Client: The target is a YHS domain-containing protein from a Verrucomicrobiales bacterium: MAQEQKLCPLMIEDEVDPEEFVEYKGKKIYMCCGSCVKKFKKDPDYYVKLTSNLLPQIEKSLLNKKVKLIEQKFCMVYEDRVVSPKSYVHEHNGKKYYFWSSTAIRRFKAKPDFYIERAKKNSNVKKLALKK

The starting antibody Fv, numbered sequentially along each chain, is: VH: EVQLQQSGPELVQPGASVKISCKTSGYIGTHSWIHWVKQSHGKSLEWIGGINVAKGTASYKQSFKDKATLTVDKSSSTAYMELNSLTSEDSAVYYCATFAFLYWGQGTLVTVSA VL: DILLTQSPAILSVSPGERVSFSCRASQSIGINLHWFQQRINGSPRLLIEYASRSQSGIPSRFSGSGSGTDFTLTINSVESEDIADYYCQQFAPGGATFGSGTKLEIK

Structure prediction before any mutation:
């Protein structure tokens, strides 16, 4: 059966590289780069559940039912990069925000209201919508 | 918004080579691929190959491995396809595409004349 | 290698009619089948991905269905702007395959 995945589940605007993949419950999940392979391995069940719409080879039965998705889907600064509860975190005005990297936290701190307002308009969120 | 601008039409003689450019503007992913597609007159689309912009490595359809060479110049955001040893069977419109074929260039007509 | 065979080669219909395009894969490809429109002198345009997922901005009259080896693109009520060639495509890491195409003509 031919591989169905087009896009990296961590950097969702990047095409997969056939040389960059992980095994997940007997299926290959492709990434755009080795850095994404490393990040995926830190929270695989979470990323698979969050991005299952991008992973047609992953049947619903393979998703971990105990995983709870947080509200924030993407880094506040890098809008094409997904986050997980194990991602970098920074509190601003009593609310936790999640980030791809420590560099992203530094950029956020320089103008937090700008990034908060921009995130409300992030069109990539609909690409992760789960179907019932 | 991503835009792909290809170089203009080429009229070339048999046995020559041609190099087609595809310049990207707007945001594309940091690990984007640029794909190349051939469309002969009145015929279907045929994938030639793709190049990983970040790595500079290319993947080719078997039938094009000895015909096409894909390169990229990151500093100018331009991908190139060179076709060698041209014959009349190479006359076609050639497209570049990116973001899993969501964005396409306008096409480049190559005519190989006798 | 995956072969994608489209039928028929030409569809000729009247405005307002329902039309269906067939694409058959030489082996099962799950839902890894995408549909493109190409108008005269235009570049291909992605309509449907993963058999049934419509791209943003595509008219609702277009829909896709199927899985495995048999796939269908449907236009519920054809309009004159739909005159075009239609291609199916299978995409995999490091490669792609396009179908033979179906030309839509409006009477």
């Amino acid at each position: 059966m031919a591989q169905e995945q087009k896009l990296c589940p961590l950097m969702i605007e990047d095409e997969v590289d056939p040389e960059e993949f992980v095994e997940y419950k007997g299926k290959k999940i492709y990434m755009c780069c080795g850095s994404c392979v490393k990040k995926f391995k830190k929270d695989p069940d979470y990323y698979v559940k969050l991005t299952s719409n991008l992973l047609p080879q992953i049947e619903k039965s393979l998703l971990n039912k105990k995983v709870k998705l947080i509200e924030q889907k993407f880094c506040m600064v890098y809008e094409d990069r997904v986050v997980s509860p194990k991602s970098y975190v920074h509190e601003h005005n009593g609310k936790k925000y999640y980030f791809w990297s420590s560099t992203a936290i530094r950029r956020f701190k320089a103008k937090p209201d700008f990034y908060i307002e921009r995130a409300k308009k992030n069109s990539n969120v609909k690409k992760l919508a789960l179907k019932k | 918004e991503v835009q792909l601008q290809q170089s203009g039409p080429e009229l070339v003689q048999p046995g020559a080579s041609v190099k087609i450019s595809c310049k990207t503007s707007g945001y594309i992913g940091t690990h984007s691929w640029i794909h190349w597609v051939k469309q002969s007159h009145g015929k279907s689309l045929e994938w030639i190959g793709g190049i990983n912009v970040a790595k500079g490595t290319a993947s080719y359809k078997q039938s094009f491995k000895d015909k096409a060479t894909l390169t990229v110049d990151k500093s100018s955001s331009t991908a190139y396809m060179e076709l060698n040893s041209l014959t009349s069977e190479d006359s076609a419109v050639y497209y570049c595409a990116t973001f899993a074929f969501l964005y396409w260039g306008q096409g480049t007509l190559v005519t190989v004349s006798a | 290698d995956i072969l994608l065979t489209q039928s028929p080669a030409i569809l000729s219909v009247s405005p307002g009619e329902r039309v269906s395009f067939s694409c058959r894969a030489s082996q099962s490809i799950g839902i890894n089948l995408h549909w493109f429109q190409q108008r005269i002198n235009g570049s291909p345009r992605l309509l449907i991905e993963y058999a049934s997922r419509s791209q943003s901005g595509i008219p609702s009259r277009f829909s896709g269905s199927g899985s495995g080896t048999d796939f269908t693109l449907t236009i519920n009520s054809v309009e004159s702007e739909d005159i075009a060639d239609y291609y199916c495509q299978q995409f995999a890491p490091g490669g792609a395959t396009f179908g033979s195409g179906t030309k839509l003509e409006i009477k």

How does it sit?

Consultant: VH covers the target's acidic stretch from Glu13 to Glu20, with VH His31 on Asp14 and VH Trp33 against Glu15, Asp17 and Pro18. VL surrounds target Lys6 with its own His34, Glu49, Tyr50 and Phe91. All structures and binding changes here are predictions, not measurements.

Client: What about asparagine in place of VH His31 and glycine in place of VH Ala100?

Consultant: Predicted affinity is far lower. The histidine hydrogen-bonds to target Asp14, and the alanine touches target Lys6 and Glu15. Trimming both may remove support, but the variant cannot be placed reliably.

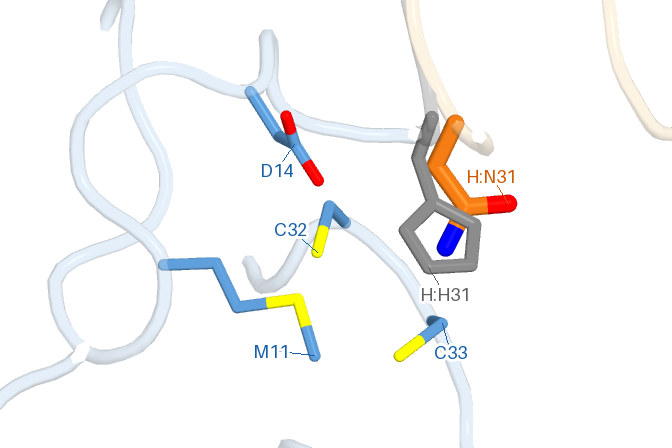
Asparagine in place of VH His31, overlaid on the starting pose near target Met11 and Asp14, with the old side chain gray, the new orange and target residues blue. Each close-up shows one of several predicted models, with close polar atoms joined by dashes; the discussion ignores those that don't recur across predictions.

Client: And leucine in place of VH Phe99, with tryptophan in place of VL Phe91?

Consultant: Predicted binding is about unchanged. Leucine adds target Asp14 and tryptophan adds Glu15, but VL contacts with target Pro56 and Tyr30 disappear, perhaps cancelling any benefit.

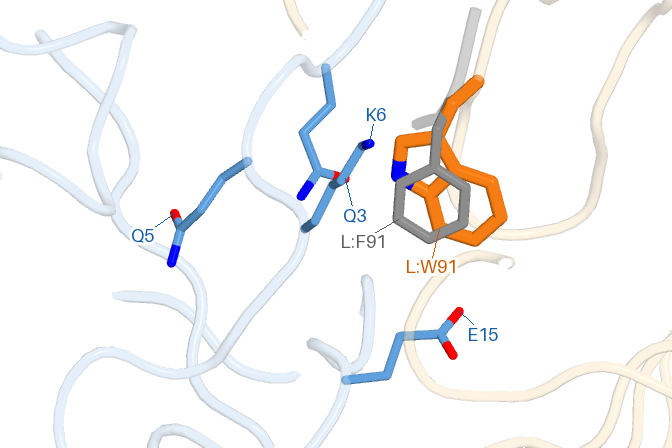
Tryptophan in place of VL Phe91, near target Lys6 and Glu15.

Client: Asparagine in place of VH Ser32, and glycine in place of VL Asn32?

Consultant: A large predicted gain. The new asparagine hydrogen-bonds to the backbone of target Glu13, where serine has no stable contact. Glycine gives up a bond to target Gln3, but may make room for VL Ile29, which now meets target Glu4. Either could be responsible, and both enter the working design.

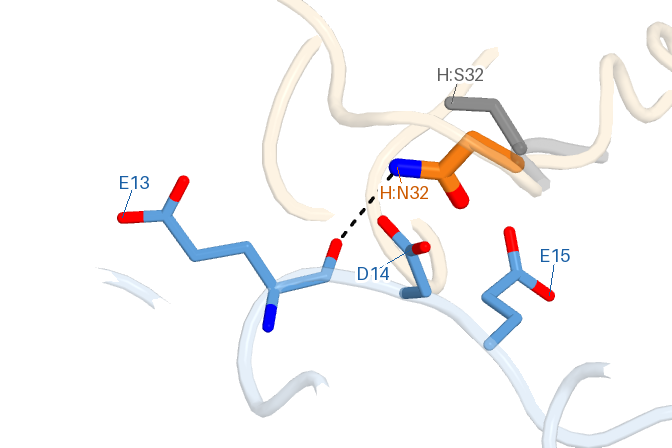
Asparagine in place of VH Ser32, near target Glu13 and Asp14.

Client: What about glycine in place of VH Ala100 and tyrosine in place of VL Phe91?

Consultant: This variant is predicted to bind worse than the working design. Tyrosine hydrogen-bonds to target Glu15. Glycine bonds through its backbone but loses alanine's packing against target Lys6 and Glu15, suggesting the methyl group matters.

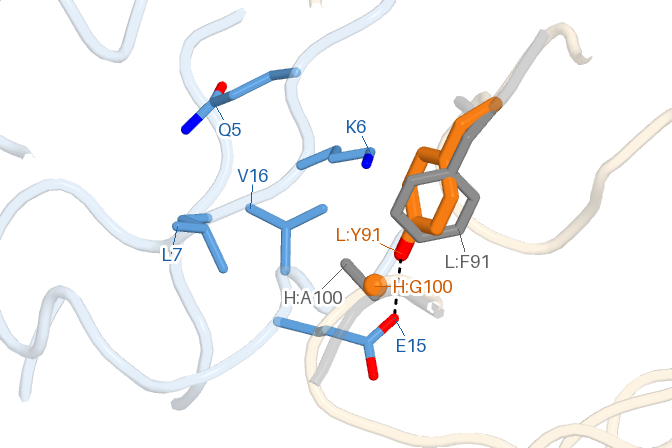
Tyrosine in place of VL Phe91 and glycine in place of VH Ala100, near target Lys6 and Glu15.

Client: Leucine in place of VH Phe99, with asparagine in place of VL Gly32?

Consultant: It is expected to be a weaker binder. Leucine adds target Leu7 and Asp14, and asparagine regains the bond to target Gln3, but VL Ile29 leaves target Glu4 and VL Pro93 leaves target Tyr30. The new contacts apparently fail to compensate.

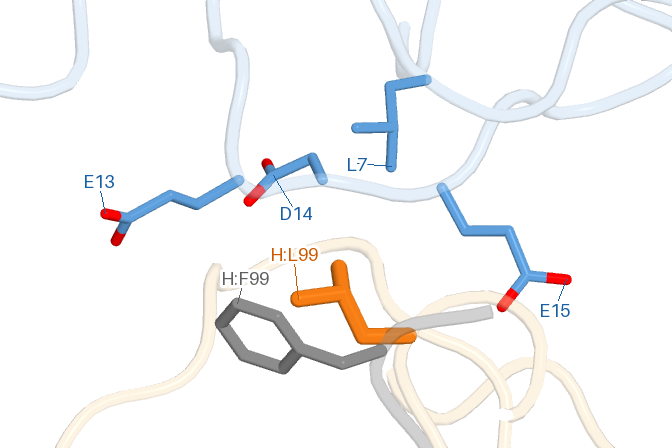
Leucine in place of VH Phe99, near target Leu7, Glu13 and Asp14.

Client: And tyrosine in place of VL Phe91, with threonine in place of VL Ala96?

Consultant: The score is essentially level. Tyrosine bonds to target Glu15 while VH His35 loses its packing there, and neither residue at VL 96 holds the target. This points to glycine at VH 100 as the likely liability in the earlier tyrosine variant.

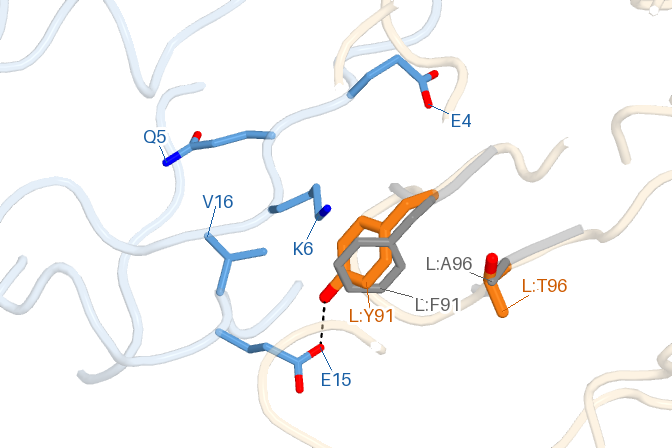
Tyrosine in place of VL Phe91 and threonine in place of VL Ala96, near target Gln5, Lys6 and Glu15.

Client: Tryptophan in place of VH His31, and glutamate in place of VL Tyr50?

Consultant: A large predicted loss. Tryptophan keeps histidine's packing but not its hydrogen bonds to target Asp14. Glutamate loses tyrosine's hold on target Lys6 and Pro56, only grazing Asn53. Both mutations plausibly contribute.

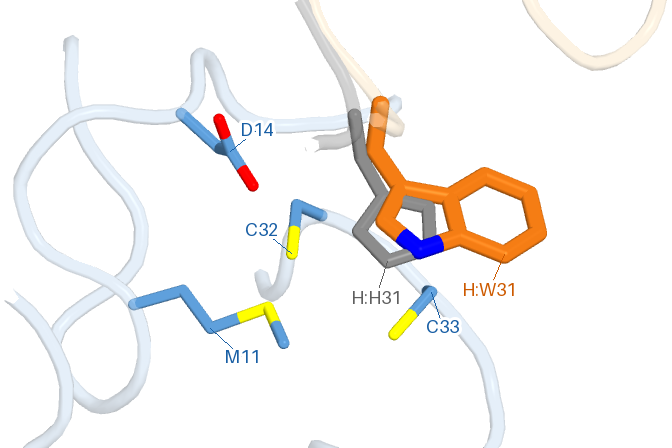
Tryptophan in place of VH His31, near target Met11, Asp14, Cys32 and Cys33.

Client: What about tryptophan in place of VH Gly29 and tyrosine in place of VH Trp33?

Consultant: Predicted affinity hardly moves. The new tryptophan finds no lasting partner, while tyrosine keeps target Glu15 but loses Val16, Asp17 and Pro18. Bonds to target Asp14 also go. A new salt bridge between VH Lys55 and target Glu19 may compensate, though the contacts explain this poorly.

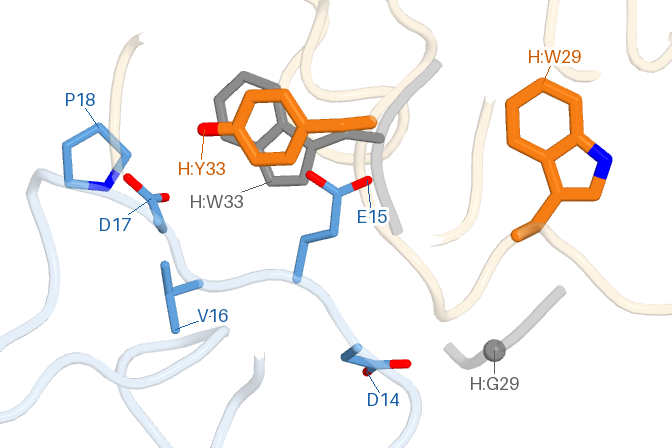
Tyrosine in place of VH Trp33 and tryptophan in place of VH Gly29, near target Asp14 through Pro18.

Client: Glutamate in place of VH Tyr27, with tyrosine in place of VL Arg53?

Consultant: That is inferior by the score. The VH mutation removes a hydrogen bond to target Asp80, which glutamate might repel. The VL mutation removes arginine's bonds to target Asn53, with tyrosine resting against target Lys131 instead.

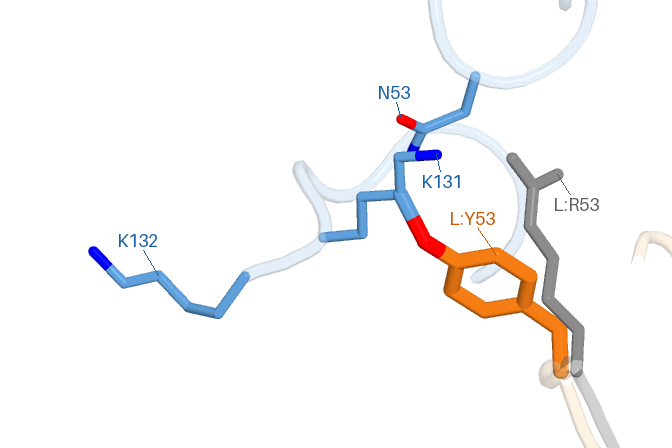
Tyrosine in place of VL Arg53, near target Asn53, Lys131 and Lys132.

Client: And lysine in place of VL Gly32, with glutamate in place of VL Phe91?

Consultant: It is predicted to bind far worse, and its placement is uncertain. Lysine may crowd the space beside target Glu4, while glutamate puts a negative charge where a ring lies against target Glu15.

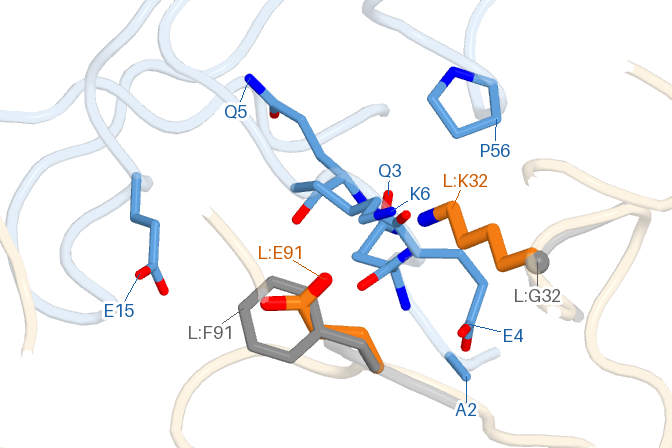
Glutamate in place of VL Phe91 and lysine in place of VL Gly32, overlaid on the working design's pose near target Glu4, Lys6 and Glu15.

Client: Leucine in place of VL Ile31, and arginine in place of VL Tyr50?

Consultant: Predicted affinity is much lower. Leucine loses isoleucine's contact with target Pro56. Arginine keeps that proline and bonds to target Asn53, but abandons target Lys6, whose positive charge probably suits it poorly.

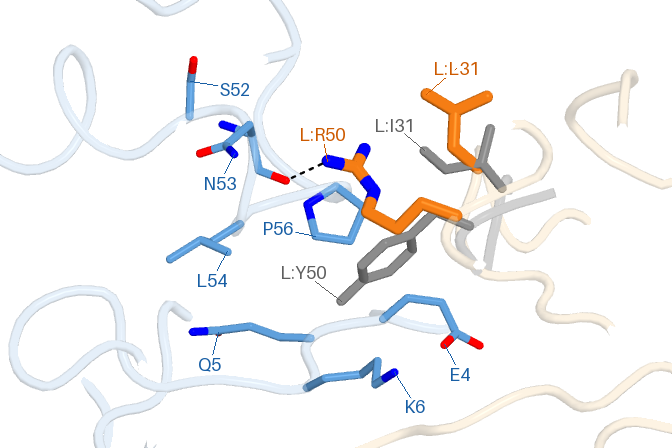
Arginine in place of VL Tyr50 and leucine in place of VL Ile31, near target Lys6, Asn53 and Pro56.

Client: What about threonine in place of VH Gly29 and aspartate in place of VL Gly32?

Consultant: The variant is expected to be a far weaker binder. The glycines brush target Asp14 and Glu4 respectively. Aspartate could repel that glutamate, but without a dependable pose this remains conjecture.

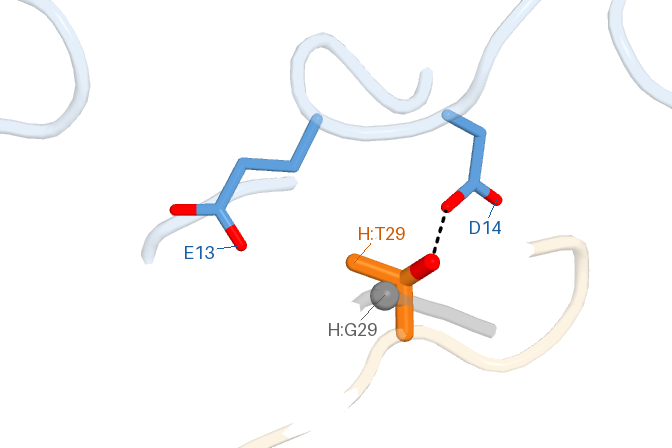
Threonine in place of VH Gly29, near target Glu13 and Asp14.

Client: Valine in place of VL Phe91, with phenylalanine in place of VL Pro93?

Consultant: A predicted loss. Phenylalanine keeps proline's partners and adds target Gln3, but valine reaches only target Lys6. Target Glu15 loses packing from both VL 91 and VH His35, which may outweigh the addition.

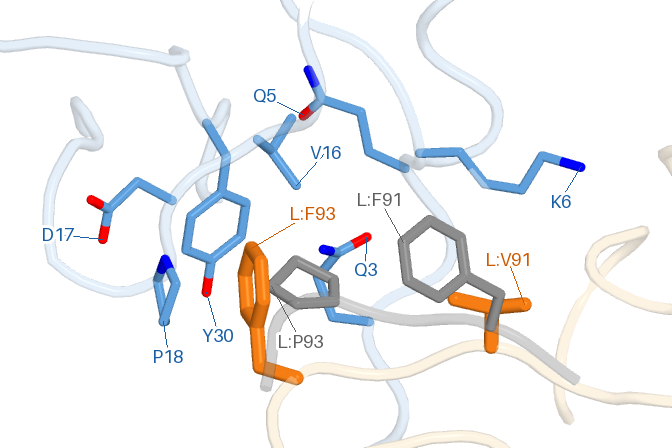
Phenylalanine in place of VL Pro93 and valine in place of VL Phe91, near target Lys6, Val16, Pro18 and Tyr30.

Client: And glycine in place of VH Phe99, with tyrosine in place of VL Phe91?

Consultant: This is predicted to bind better, and both mutations join the working design. Tyrosine meets target Gln5 and Lys6 and hydrogen-bonds to Glu15, while glycine gives up packing against target Glu13. Since tyrosine brings no gain in its earlier pairings, removing the VH ring probably helps, alone or in combination, though the contacts do not show how.

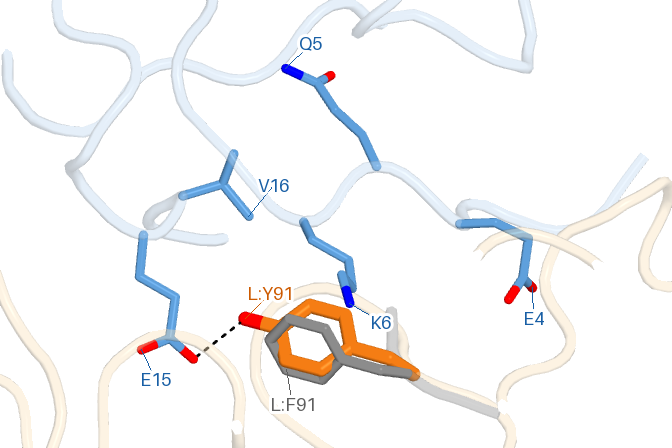
Tyrosine in place of VL Phe91, near target Gln5, Lys6 and Glu15.

Client: Asparagine in place of VL Gly32, and phenylalanine in place of VL Tyr91?

Consultant: Predicted affinity is lower. Phenylalanine lacks the hydroxyl for bonding to target Glu15, and asparagine only skims target Gln3 and Glu4. The binder also shifts, costing VH Thr30 and VH His31 their backbone bonds to target Asp14, so VL mutations can disturb VH contacts.

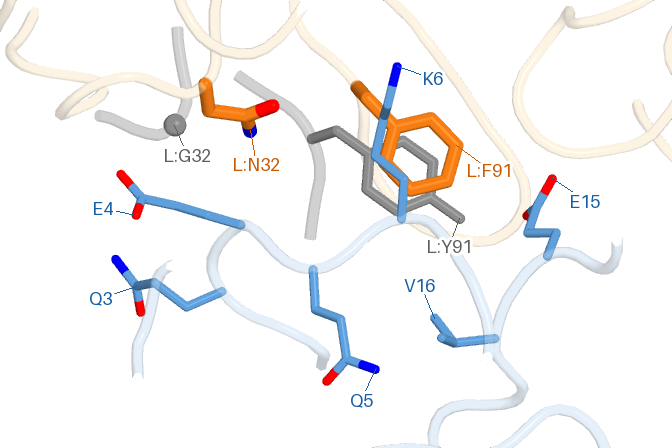
Phenylalanine in place of VL Tyr91 and asparagine in place of VL Gly32, near target Gln3, Glu4 and Glu15.

Client: What about phenylalanine in place of VL Tyr50 and serine in place of VL Tyr91?

Consultant: That is far inferior by the score. Phenylalanine lies against target Leu7, Leu54 and Pro56 but cannot bond to the backbone of target Glu4 and Lys6. Serine keeps target Lys6 while losing Gln5 and Glu15. Either missing tyrosine could account for it.

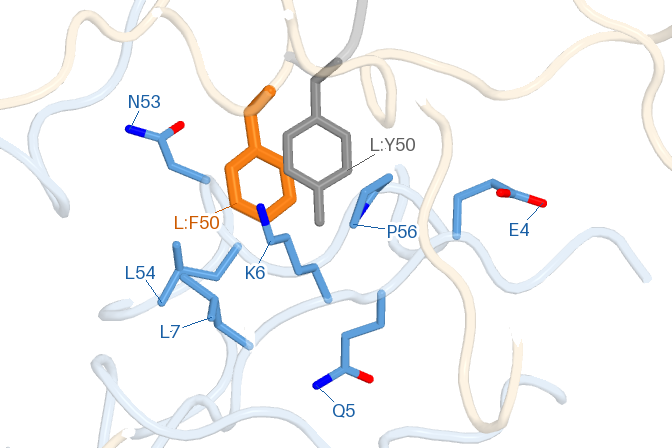
Phenylalanine in place of VL Tyr50, near target Glu4, Lys6, Leu7 and Pro56.

Client: Which design comes out best overall?

Consultant: The working design carrying VH Asn32, VH Gly99, VL Gly32 and VL Tyr91. Its interface is confidently modelled, and it is predicted to bind far better than the start: VH: EVQLQQSGPELVQPGASVKISCKTSGYIGTHNWIHWVKQSHGKSLEWIGGINVAKGTASYKQSFKDKATLTVDKSSSTAYMELNSLTSEDSAVYYCATGAFLYWGQGTLVTVSA VL: DILLTQSPAILSVSPGERVSFSCRASQSIGIGLHWFQQRINGSPRLLIEYASRSQSGIPSRFSGSGSGTDFTLTINSVESEDIADYYCQQYAPGGATFGSGTKLEIK

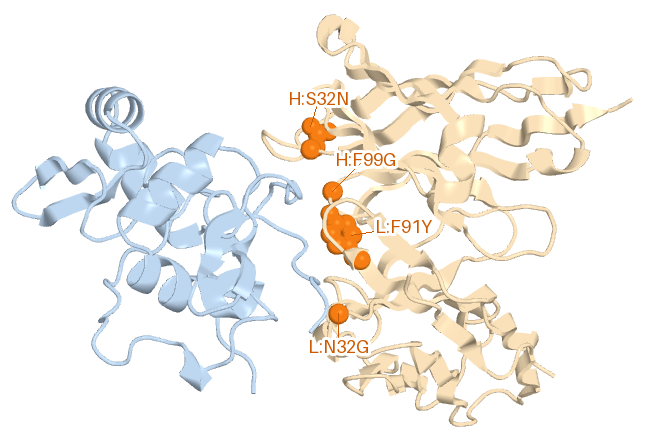
The whole final complex, with the target pale blue, the binder pale orange and side chains that differ from the start as orange spheres.

Client: What does this target want from a binder?

Consultant: The predictions favor enclosing target Lys6 and Glu15 with side chains that both pack and hydrogen-bond: tyrosines at VL 50 and 91, supported by VL Glu49's charge and VH Ala100's methyl group. Along the acidic stretch they favor hydrogen-bond donors, VH His31, Asn32 and His35, plus positive VH Lys55. Glycine suits VL 32 and, alongside VL Tyr91, VH 99.

They disfavor larger residues at VL 32, charge or a missing hydroxyl at VL 50, small or acidic residues at VL 91, glycine at VH 100, and losing the hydrogen bonds of VH His31 or VL Arg53. Because the mutations come in pairs, each single-position preference remains an inference.